Substitutions in a nanobody against an acyl carrier protein

The target is the Act minimal PKS acyl carrier protein from Amycolatopsis cihanbeyliensis.

Target sequence: MRTFTFADLQDALDASLGAGNAIPLYEHNLDTTYDELGVDSLTLYELVTRIQDNFAVAVTDDQVDQMTTPRRTLDTVNARLADGAETTA

Starting nanobody, numbered sequentially along its chain: EVQLVESGGGLVQPGGSLRLSCAASGYTGSIGLMGWYRQAPGKGREFVAAIYRSGSTEYADSVKGRFTISRDNSKNTVYLQMNSLRAEDTAVYYCAAGVRGSGVRVYWGQGTQVTVSS

The two are predicted to dock like this:
Amino acid sequence: MRTFTFADLQDALDASLGAGNAIPLYEHNLDTTYDELGVDSLTLYELVTRIQDNFAVAVTDDQVDQMTTPRRTLDTVNARLADGAETTA
Amino acid sequence: EVQLVESGGGLVQPGGSLRLSCAASGYTGSIGLMGWYRQAPGKGREFVAAIYRSGSTEYADSVKGRFTISRDNSKNTVYLQMNSLRAEDTAVYYCAAGVRGSGVRVYWGQGTQVTVSS
Repeated sequence: MRTFTFADLQDALDASLGAGNAIPLYEHNLDTTYDELGVDSLTLYELVTRIQDNFAVAVTDDQVDQMTTPRRTLDTVNARLADGAETTA
Repeated sequence: EVQLVESGGGLVQPGGSLRLSCAASGYTGSIGLMGWYRQAPGKGREFVAAIYRSGSTEYADSVKGRFTISRDNSKNTVYLQMNSLRAEDTAVYYCAAGVRGSGVRVYWGQGTQVTVSS
């Protein structure tokens, strides 16, 4: 079963922010909101787009609205990946 | 295919104004979020402003009070009114749209150059 890791999230966020200004993720800021981290709504949409493409998952509108923190992003994407595995099993 | 067409860029003196436009077409879902990013030479891409379909807005601190974003939902067009322009506003401005449907996806325009120089 494929999982979406902390490193995967950092890579996707780096790609979504572009060159110049990175926002490093740590254990202590996983529950900090994207707004507080300086991640705007369009960057968040780009982040979700990249995750959907790279991991072949679809994240619903309601799920995107609930992705307020890095931890919620990890949980949501991994739940979607687990749903796919259960369906094929 | 979703296409975003920017217009309104150009050369302007400091303190001047420009109005950028971006029209979206070819989408099959709803456009929940539209906005603008900019990228100056040798710098990373910087968020400028965004507007939700509801009319709620977000602005970067560097442009608050000087830039105003608006949208015409009937034309799926977003506008960026840029006042009190400064040299540091010089950049390529990219339109972006967040489309919702069977998933979420961001589409980008080709960019329009804004140059603030005396």

All structures and changes in binding described here are computed predictions rather than measurements.

Step 1. What do Tyr52Phe, Glu58Ser and Ala96Thr do to the starting nanobody? Its CDR2 residues Tyr52 and Glu58 hydrogen-bond to target Ser41, while Ala96 in CDR3 rests against target Leu42.

Result: The variant scores below the starting design, which remains the current lead. No reliable complex emerges. Losing the tyrosine hydroxyl and glutamate carboxylate may leave Ser41 without partners, though the substitutions cannot be judged separately.

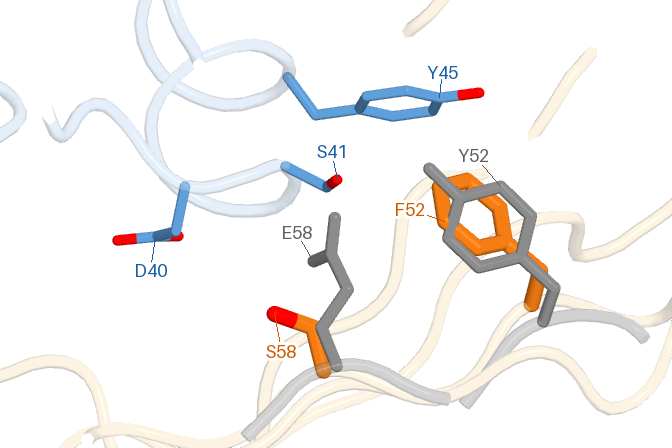
Tyr52Phe and Glu58Ser near target Asp40, Ser41 and Tyr45, with old side chains gray, new ones orange and target residues blue. Dashes in these pictures mark polar contacts in a single prediction; the text follows the consensus of the predictions, so the two can differ.

Step 2. How does CDR3 respond to Gly101Phe, Val104Trp and Arg105Ser? Gly101 grazes target Asp61, Val104 lies against target Tyr45 and Val64, and Arg105 forms a salt bridge with target Asp53.

Result: Predicted affinity is lower, and the binding position is uncertain. Added bulk or the missing positive charge could be responsible.

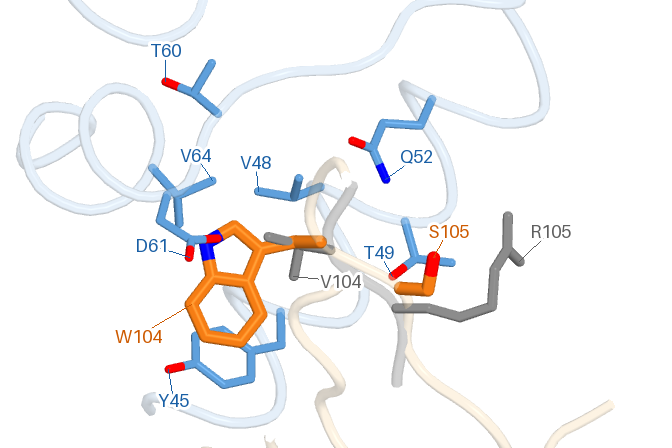
Val104Trp and Arg105Ser with target Tyr45, Thr49, Gln52 and Val64.

Step 3. What happens with Gly35Arg alone? This CDR1 glycine just reaches target Leu42.

Result: The variant is expected to be a weaker binder and has no dependable placement. A large side chain here probably crowds the space Leu42 occupies.

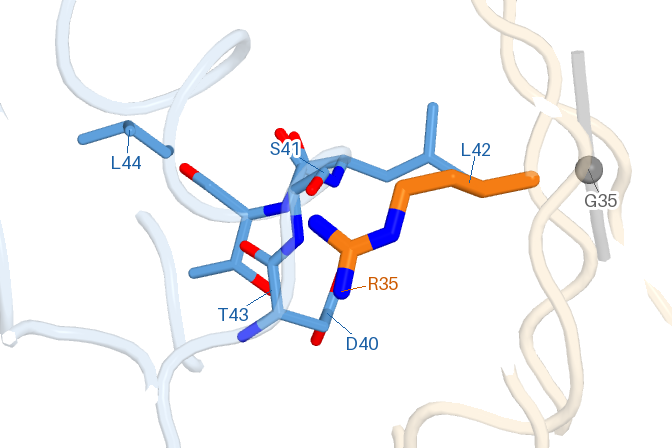
Gly35Arg overlaid on the current lead's pose, near target Ser41, Leu42 and Thr43.

Step 4. How do Glu58Asp, Gly103Ala and Arg105Lys fare together? Glu58 bonds to target Ser41, Gly103 brushes target Gln52 and Val59, and Arg105 contacts target Thr49 and Asp53.

Result: They score below the current lead, without a trustworthy complex. Both charges are preserved, so side-chain reach and shape may matter too.

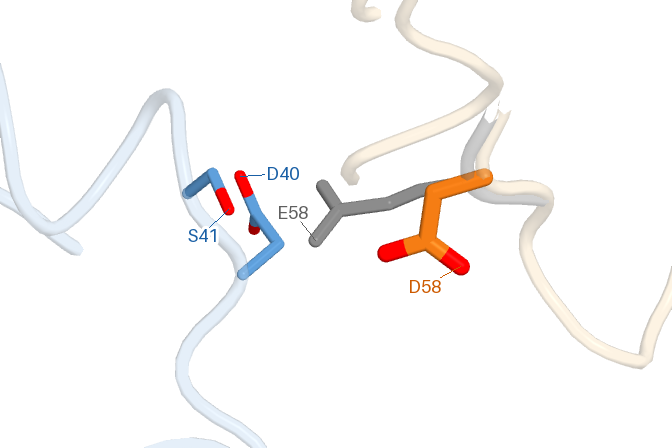
Glu58Asp overlaid on the current lead's pose, beside target Asp40 and Ser41.

Step 5. What does Gly32Leu do? This CDR1 glycine has no persistent contact with the target.

Result: Predicted affinity is much higher, and this variant becomes the current lead. Leu32 settles against target Tyr45 and Asp61. Binder Val104 gains contact with Asp61 and a backbone-to-backbone hydrogen bond with target Val59, while binder Arg100 loses its salt bridge to target Asp65. The leucine likely fills unused space beside the tyrosine ring and may steady CDR3.

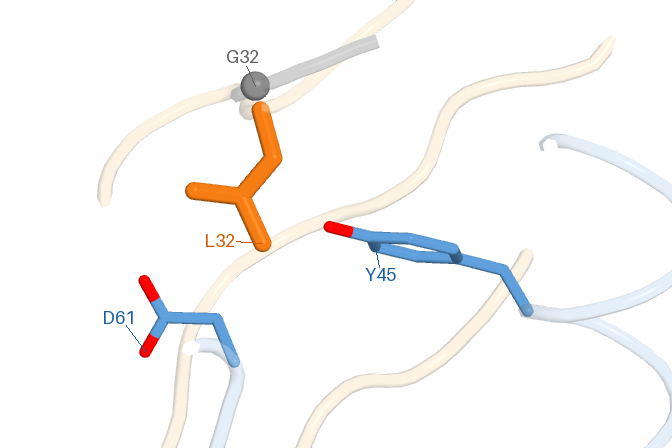
Gly32Leu with target Tyr45 and Asp61.

Step 6. What follows from Leu33Tyr, Arg100Asn and Val106Tyr? Leu33 in CDR1 touches target Ser41, Leu42 and Tyr45. In CDR3, Arg100 now pairs with target Asp61, and Val106 meets target Tyr45 and Glu46.

Result: The variant scores far below the current lead and cannot be placed reliably. Aromatic rings may overfill sites suited to aliphatic side chains, and asparagine cannot form a salt bridge.

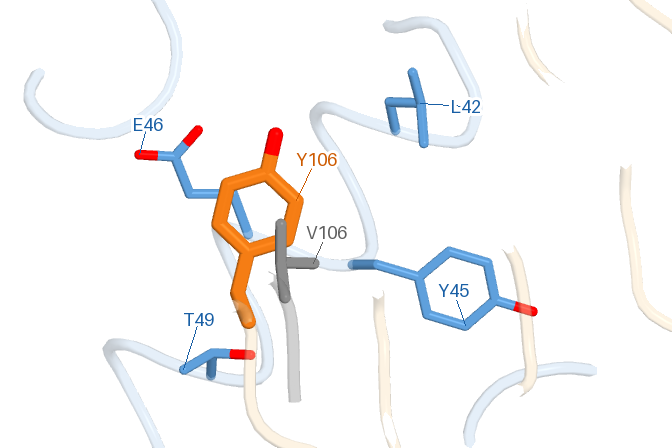
Val106Tyr among target Leu42, Tyr45, Glu46 and Thr49.

Step 7. What about Leu33Ser, Tyr52His and Gly103Arg? Leu33 covers target Ser41, Leu42 and Tyr45, Tyr52 bonds to Ser41, and Gly103 skims target Gln52 and Val59.

Result: A weaker binder is expected. Ser33 hydrogen-bonds to Ser41, and Arg103 bonds to the Gln52 backbone and pairs with target Asp53. However, His52 gives up Ser41, binder Ala96 leaves Leu42, and binder Val104 loses target Val48 and Val59. The new polar contacts apparently do not repay these losses.

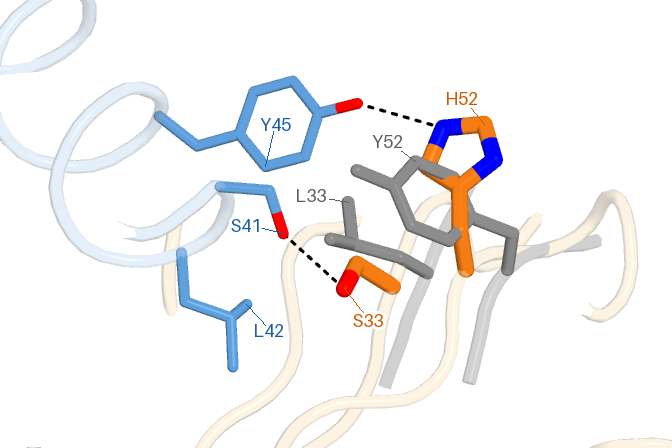
Leu33Ser and Tyr52His near target Ser41, Leu42 and Tyr45.

Step 8. How do Arg100Met, Gly103Ser and Val104Ala affect binding? Arg100 pairs with target Asp61, Gly103 lightly meets target Gln52 and Val59, and Val104 nestles among target Tyr45, Val48, Asp61 and Val64.

Result: Predicted affinity is far lower, with no convincing complex. Methionine removes a charge and alanine probably leaves a hydrophobic hollow underfilled, but neither effect is isolated.

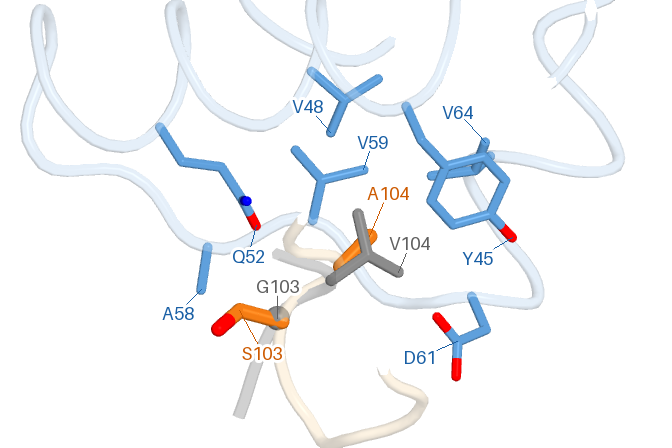
Val104Ala and Gly103Ser with target Tyr45, Val48, Gln52, Val59 and Val64.

Step 9. What does Gly103Tyr do by itself? The binder's glycine makes only glancing contact with target Gln52 and Val59.

Result: It scores far below the current lead, and its placement is unresolved. The loop may need glycine's backbone freedom, or the rigid ring may fit poorly.

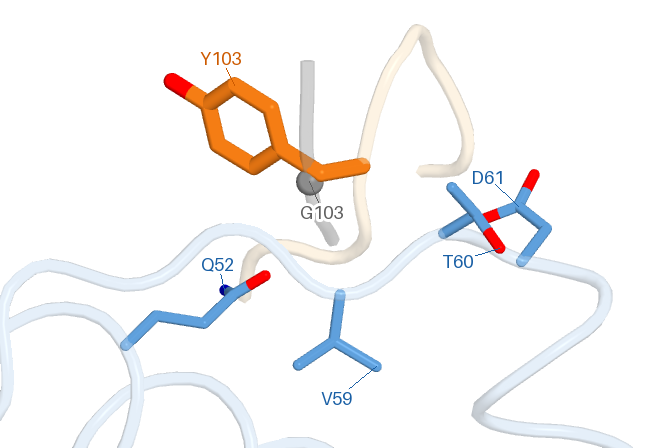
Gly103Tyr near target Gln52, Val59, Thr60 and Asp61.

Step 10. What changes with Leu32Ile, Arg100Lys and Gly103Ala? Leu32 touches target Tyr45 and Asp61, Arg100 forms a salt bridge with Asp61, and Gly103 brushes target Gln52 and Val59.

Result: The combination is expected to bind more weakly. Ile32 keeps only Tyr45, Lys100 touches Asp61 without the salt bridge, and Ala103 adds just a faint contact with target Ala58. A looser hold on Asp61 is a plausible cause.

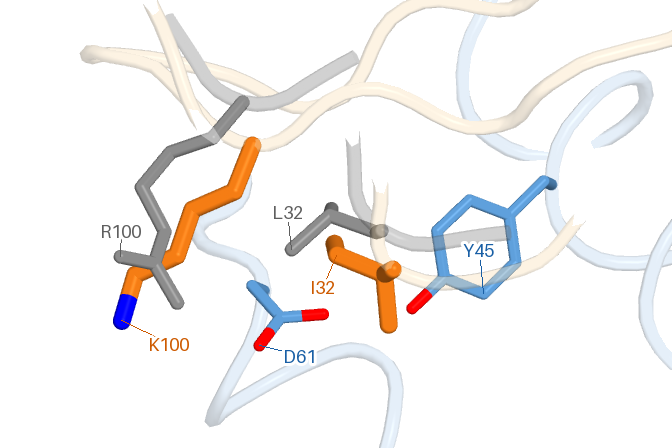
Leu32Ile and Arg100Lys with target Tyr45 and Asp61.

Step 11. How does Arg105Lys behave alone? The binder's arginine lies along target Thr49 and pairs with target Asp53.

Result: Predicted affinity is lower. Lys105 keeps the salt bridge but loses Thr49, and binder Val106 and Trp108 both lose contact with target Glu46. Arginine's broad guanidinium end seems to contribute fit as well as charge.

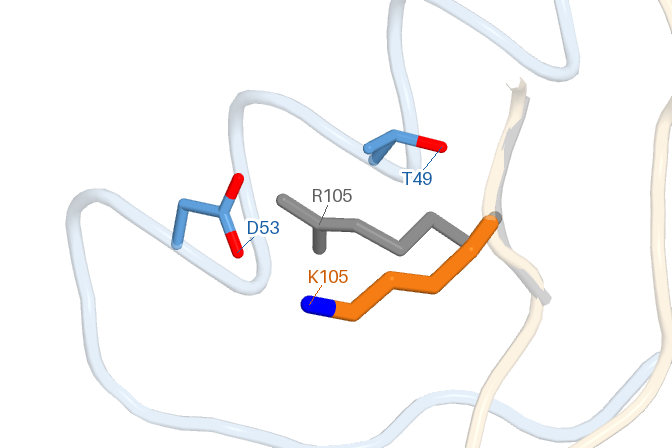
Arg105Lys with target Thr49 and Asp53.

Step 12. What comes of Leu33Arg, Gly35Ile and Ser102Asn? Leu33 contacts target Ser41, Leu42 and Tyr45, Gly35 grazes Leu42, and Ser102 in CDR3 skims target Ala58 and Thr60.

Result: A much weaker binder is expected, and no firm pose is found. Charge against a hydrophobic patch, or renewed crowding at binder position 35, could explain this.

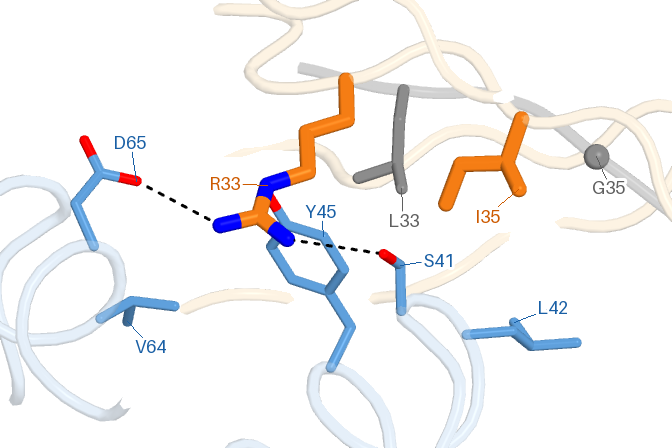
Leu33Arg and Gly35Ile near target Ser41, Leu42 and Tyr45.

Step 13. What is the effect of Val106Asn? The binder's valine sits against target Tyr45 and Glu46, and its backbone bonds to target Thr49.

Result: The variant scores far below the current lead and lacks a reliable pose. Asparagine is similar in size but polar, which suggests that this site favors a nonpolar side chain.

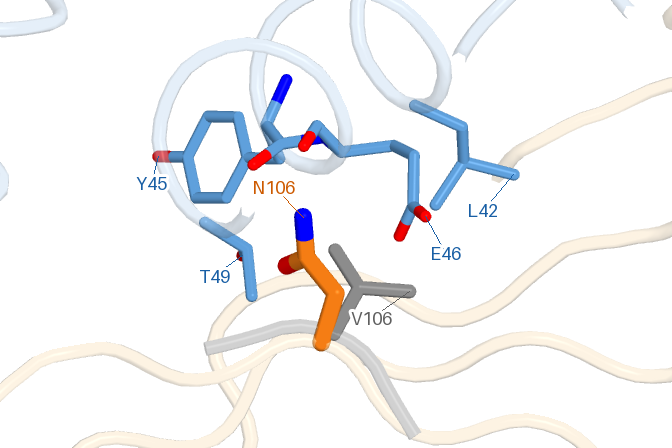
Val106Asn overlaid on the current lead's pose, among target Leu42, Tyr45, Glu46 and Thr49.

Step 14. How does Glu58His compare? The binder's glutamate touches target Asp40 and hydrogen-bonds to both the side chain and backbone of target Ser41.

Result: Predicted affinity is much lower, and the complex is uncertain. Despite the acidic neighbor, glutamate seems to suit this site, perhaps because its length and carboxylate let it reach Ser41.

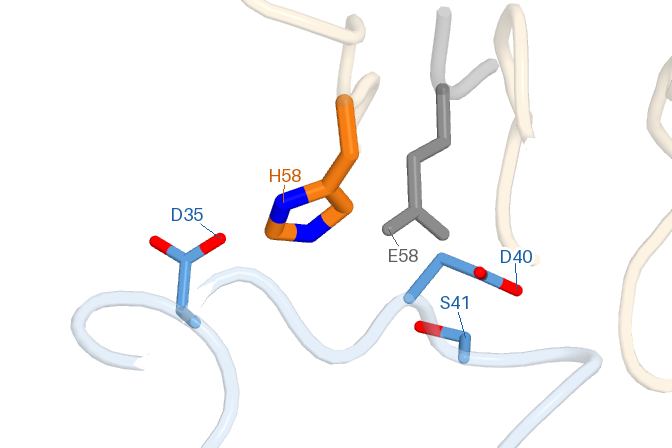
Glu58His with target Asp35, Asp40 and Ser41.

Step 15. What do Leu33Val, Ala50Leu and Gly103Arg do together? Leu33 meets target Ser41, Leu42 and Tyr45, Ala50 in CDR2 also touches Leu42, and Gly103 grazes target Gln52 and Val59.

Result: The variant falls far below the current lead in score, with no credible placement. Reshaping the pocket around Leu42 may be costly, though the loss of Gly103 could also contribute.

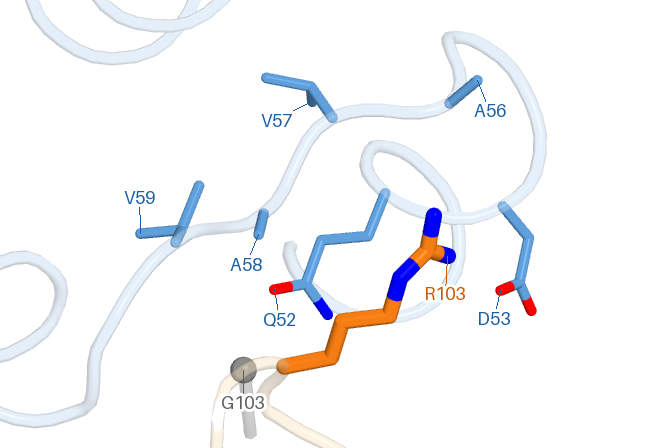
Gly103Arg near target Gln52, Asp53, Ala58 and Val59.

Step 16. What happens with Leu33Ile? The binder's leucine rests against target Ser41, Leu42 and Tyr45.

Result: This variant is expected to be a stronger binder and becomes the current lead. Ile33 touches the same residues, while binder Trp108 loses its hydrogen bond to target Glu46. The contacts do not explain the gain, though isoleucine's branching may fit more snugly.

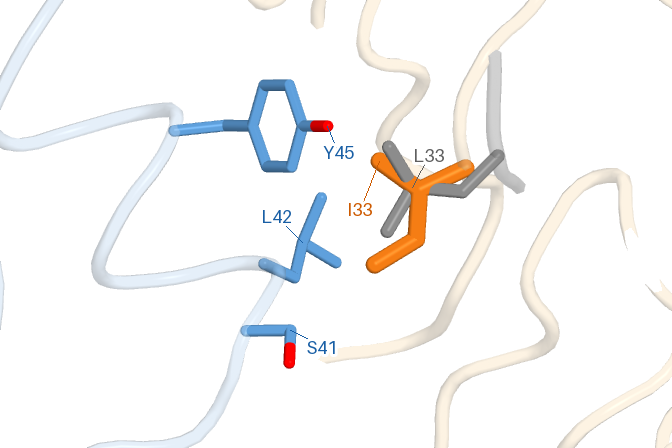
Leu33Ile with target Ser41, Leu42 and Tyr45.

Step 17. How do Met34Thr, Gly98Ala and Ser102Arg fare? Met34 in CDR1 has no lasting target contact. In CDR3, Gly98 grazes target Leu42, and Ser102 skims target Ala58 and Thr60.

Result: The variant scores above the current lead and replaces it, carrying all three substitutions forward. Ala98 touches target Tyr45, while Thr34 and Arg102 add no contacts. Binder Trp108 regains target Glu46. Binder Tyr37 gains packing against target Asp40 but loses its bond to the target Thr43 backbone. Binder Glu58 loses its bond to the target Ser41 backbone but is no longer near the like-charged target Asp35. The added methyl beside Tyr45 may help, but no single substitution can be credited.

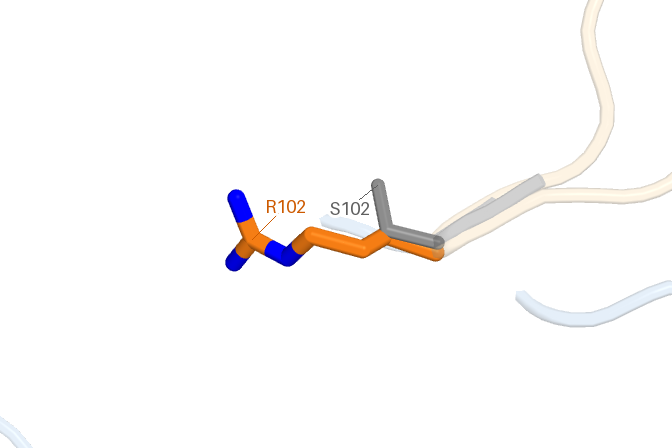
Ser102Arg, with no target residue close enough to be drawn.

Step 18. What does Ser30Gly do? This CDR1 serine makes no steady contact with the target.

Result: Predicted affinity is essentially unchanged, so the current lead stays. Gly30 is also out of contact, which probably explains the indifference, although binder Tyr37 recovers its bond to the target Thr43 backbone.

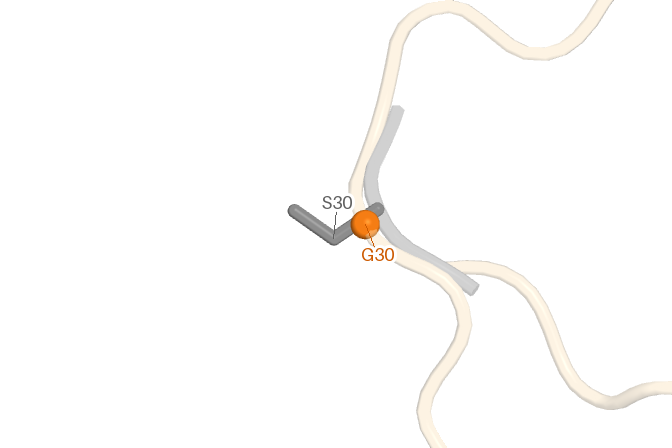
Ser30Gly, with no target residue near enough to appear.

Step 19. What follows from Ile33Val, Tyr52Ile and Val104Ile? Ile33 touches target Ser41, Leu42 and Tyr45, and Tyr52 hydrogen-bonds to Ser41. Val104 lies against Tyr45 and target Val48, with backbone bonds to target Gln52 and Val59.

Result: A far weaker binder is expected. Val33 no longer reaches Ser41, and Ile52 cannot hydrogen-bond to it. Ile104 trades Val48 and Val59 for target Asp61 and Thr49. Binder Arg105 loses Thr49, and Trp108 loses target Glu46. Small changes in shape seem to unsettle both sides of the interface.

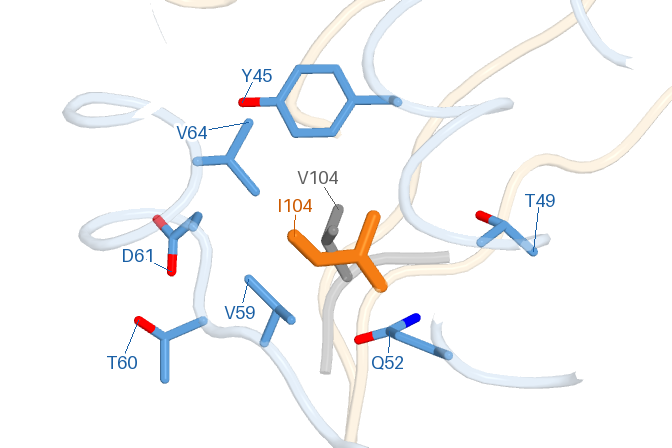
Val104Ile with target Tyr45, Thr49, Gln52, Val59 and Asp61.

The best design overall comes from step 17 and carries Gly32Leu, Leu33Ile, Met34Thr, Gly98Ala and Ser102Arg. Its predicted affinity is much higher than the starting nanobody's, and its interface is modelled with confidence.

Final sequence: EVQLVESGGGLVQPGGSLRLSCAASGYTGSILITGWYRQAPGKGREFVAAIYRSGSTEYADSVKGRFTISRDNSKNTVYLQMNSLRAEDTAVYYCAAAVRGRGVRVYWGQGTQVTVSS

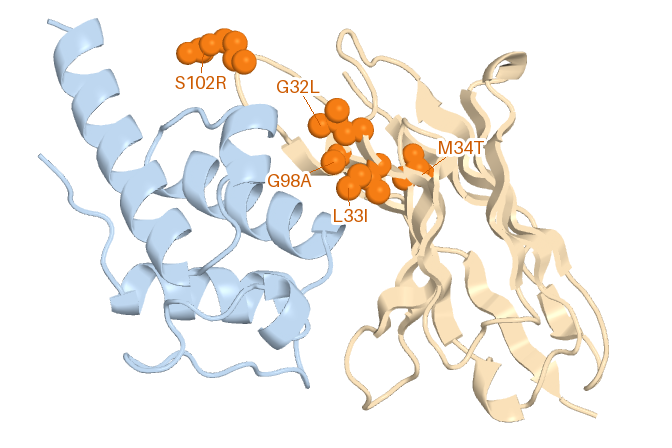
The final complex, with the target pale blue, the binder pale orange and side chains that differ from the start as orange spheres.

The predictions favor a close nonpolar fit around target Leu42 and Tyr45, supplied by binder Leu32, Ile33, Ala98, Val104 and Val106. Single substitutions support leucine over glycine at 32, isoleucine over leucine at 33, and valine over asparagine at 106.

Around that core, the favored design places Arg100 against target Asp61 and Arg105 against target Asp53 and Thr49. Binder Tyr52 hydrogen-bonds to target Ser41, and the CDR3 backbone bonds to target Thr49, Gln52 and Val59. The framework contributes too: Tyr37 engages target Asp40 and Thr43, Phe47 touches Asp40, Trp108 bonds to target Glu46, and Arg45 reaches target Ser16 and Asn21.

The predictions disfavor bulky replacements for binder Gly35 and Gly103, a polar side chain at 106, and lysine at 105. They also favor keeping Glu58, although it is not among the final model's main contacts. On this target, matching charge or size alone appears insufficient, and the exact shape of each side chain seems to matter.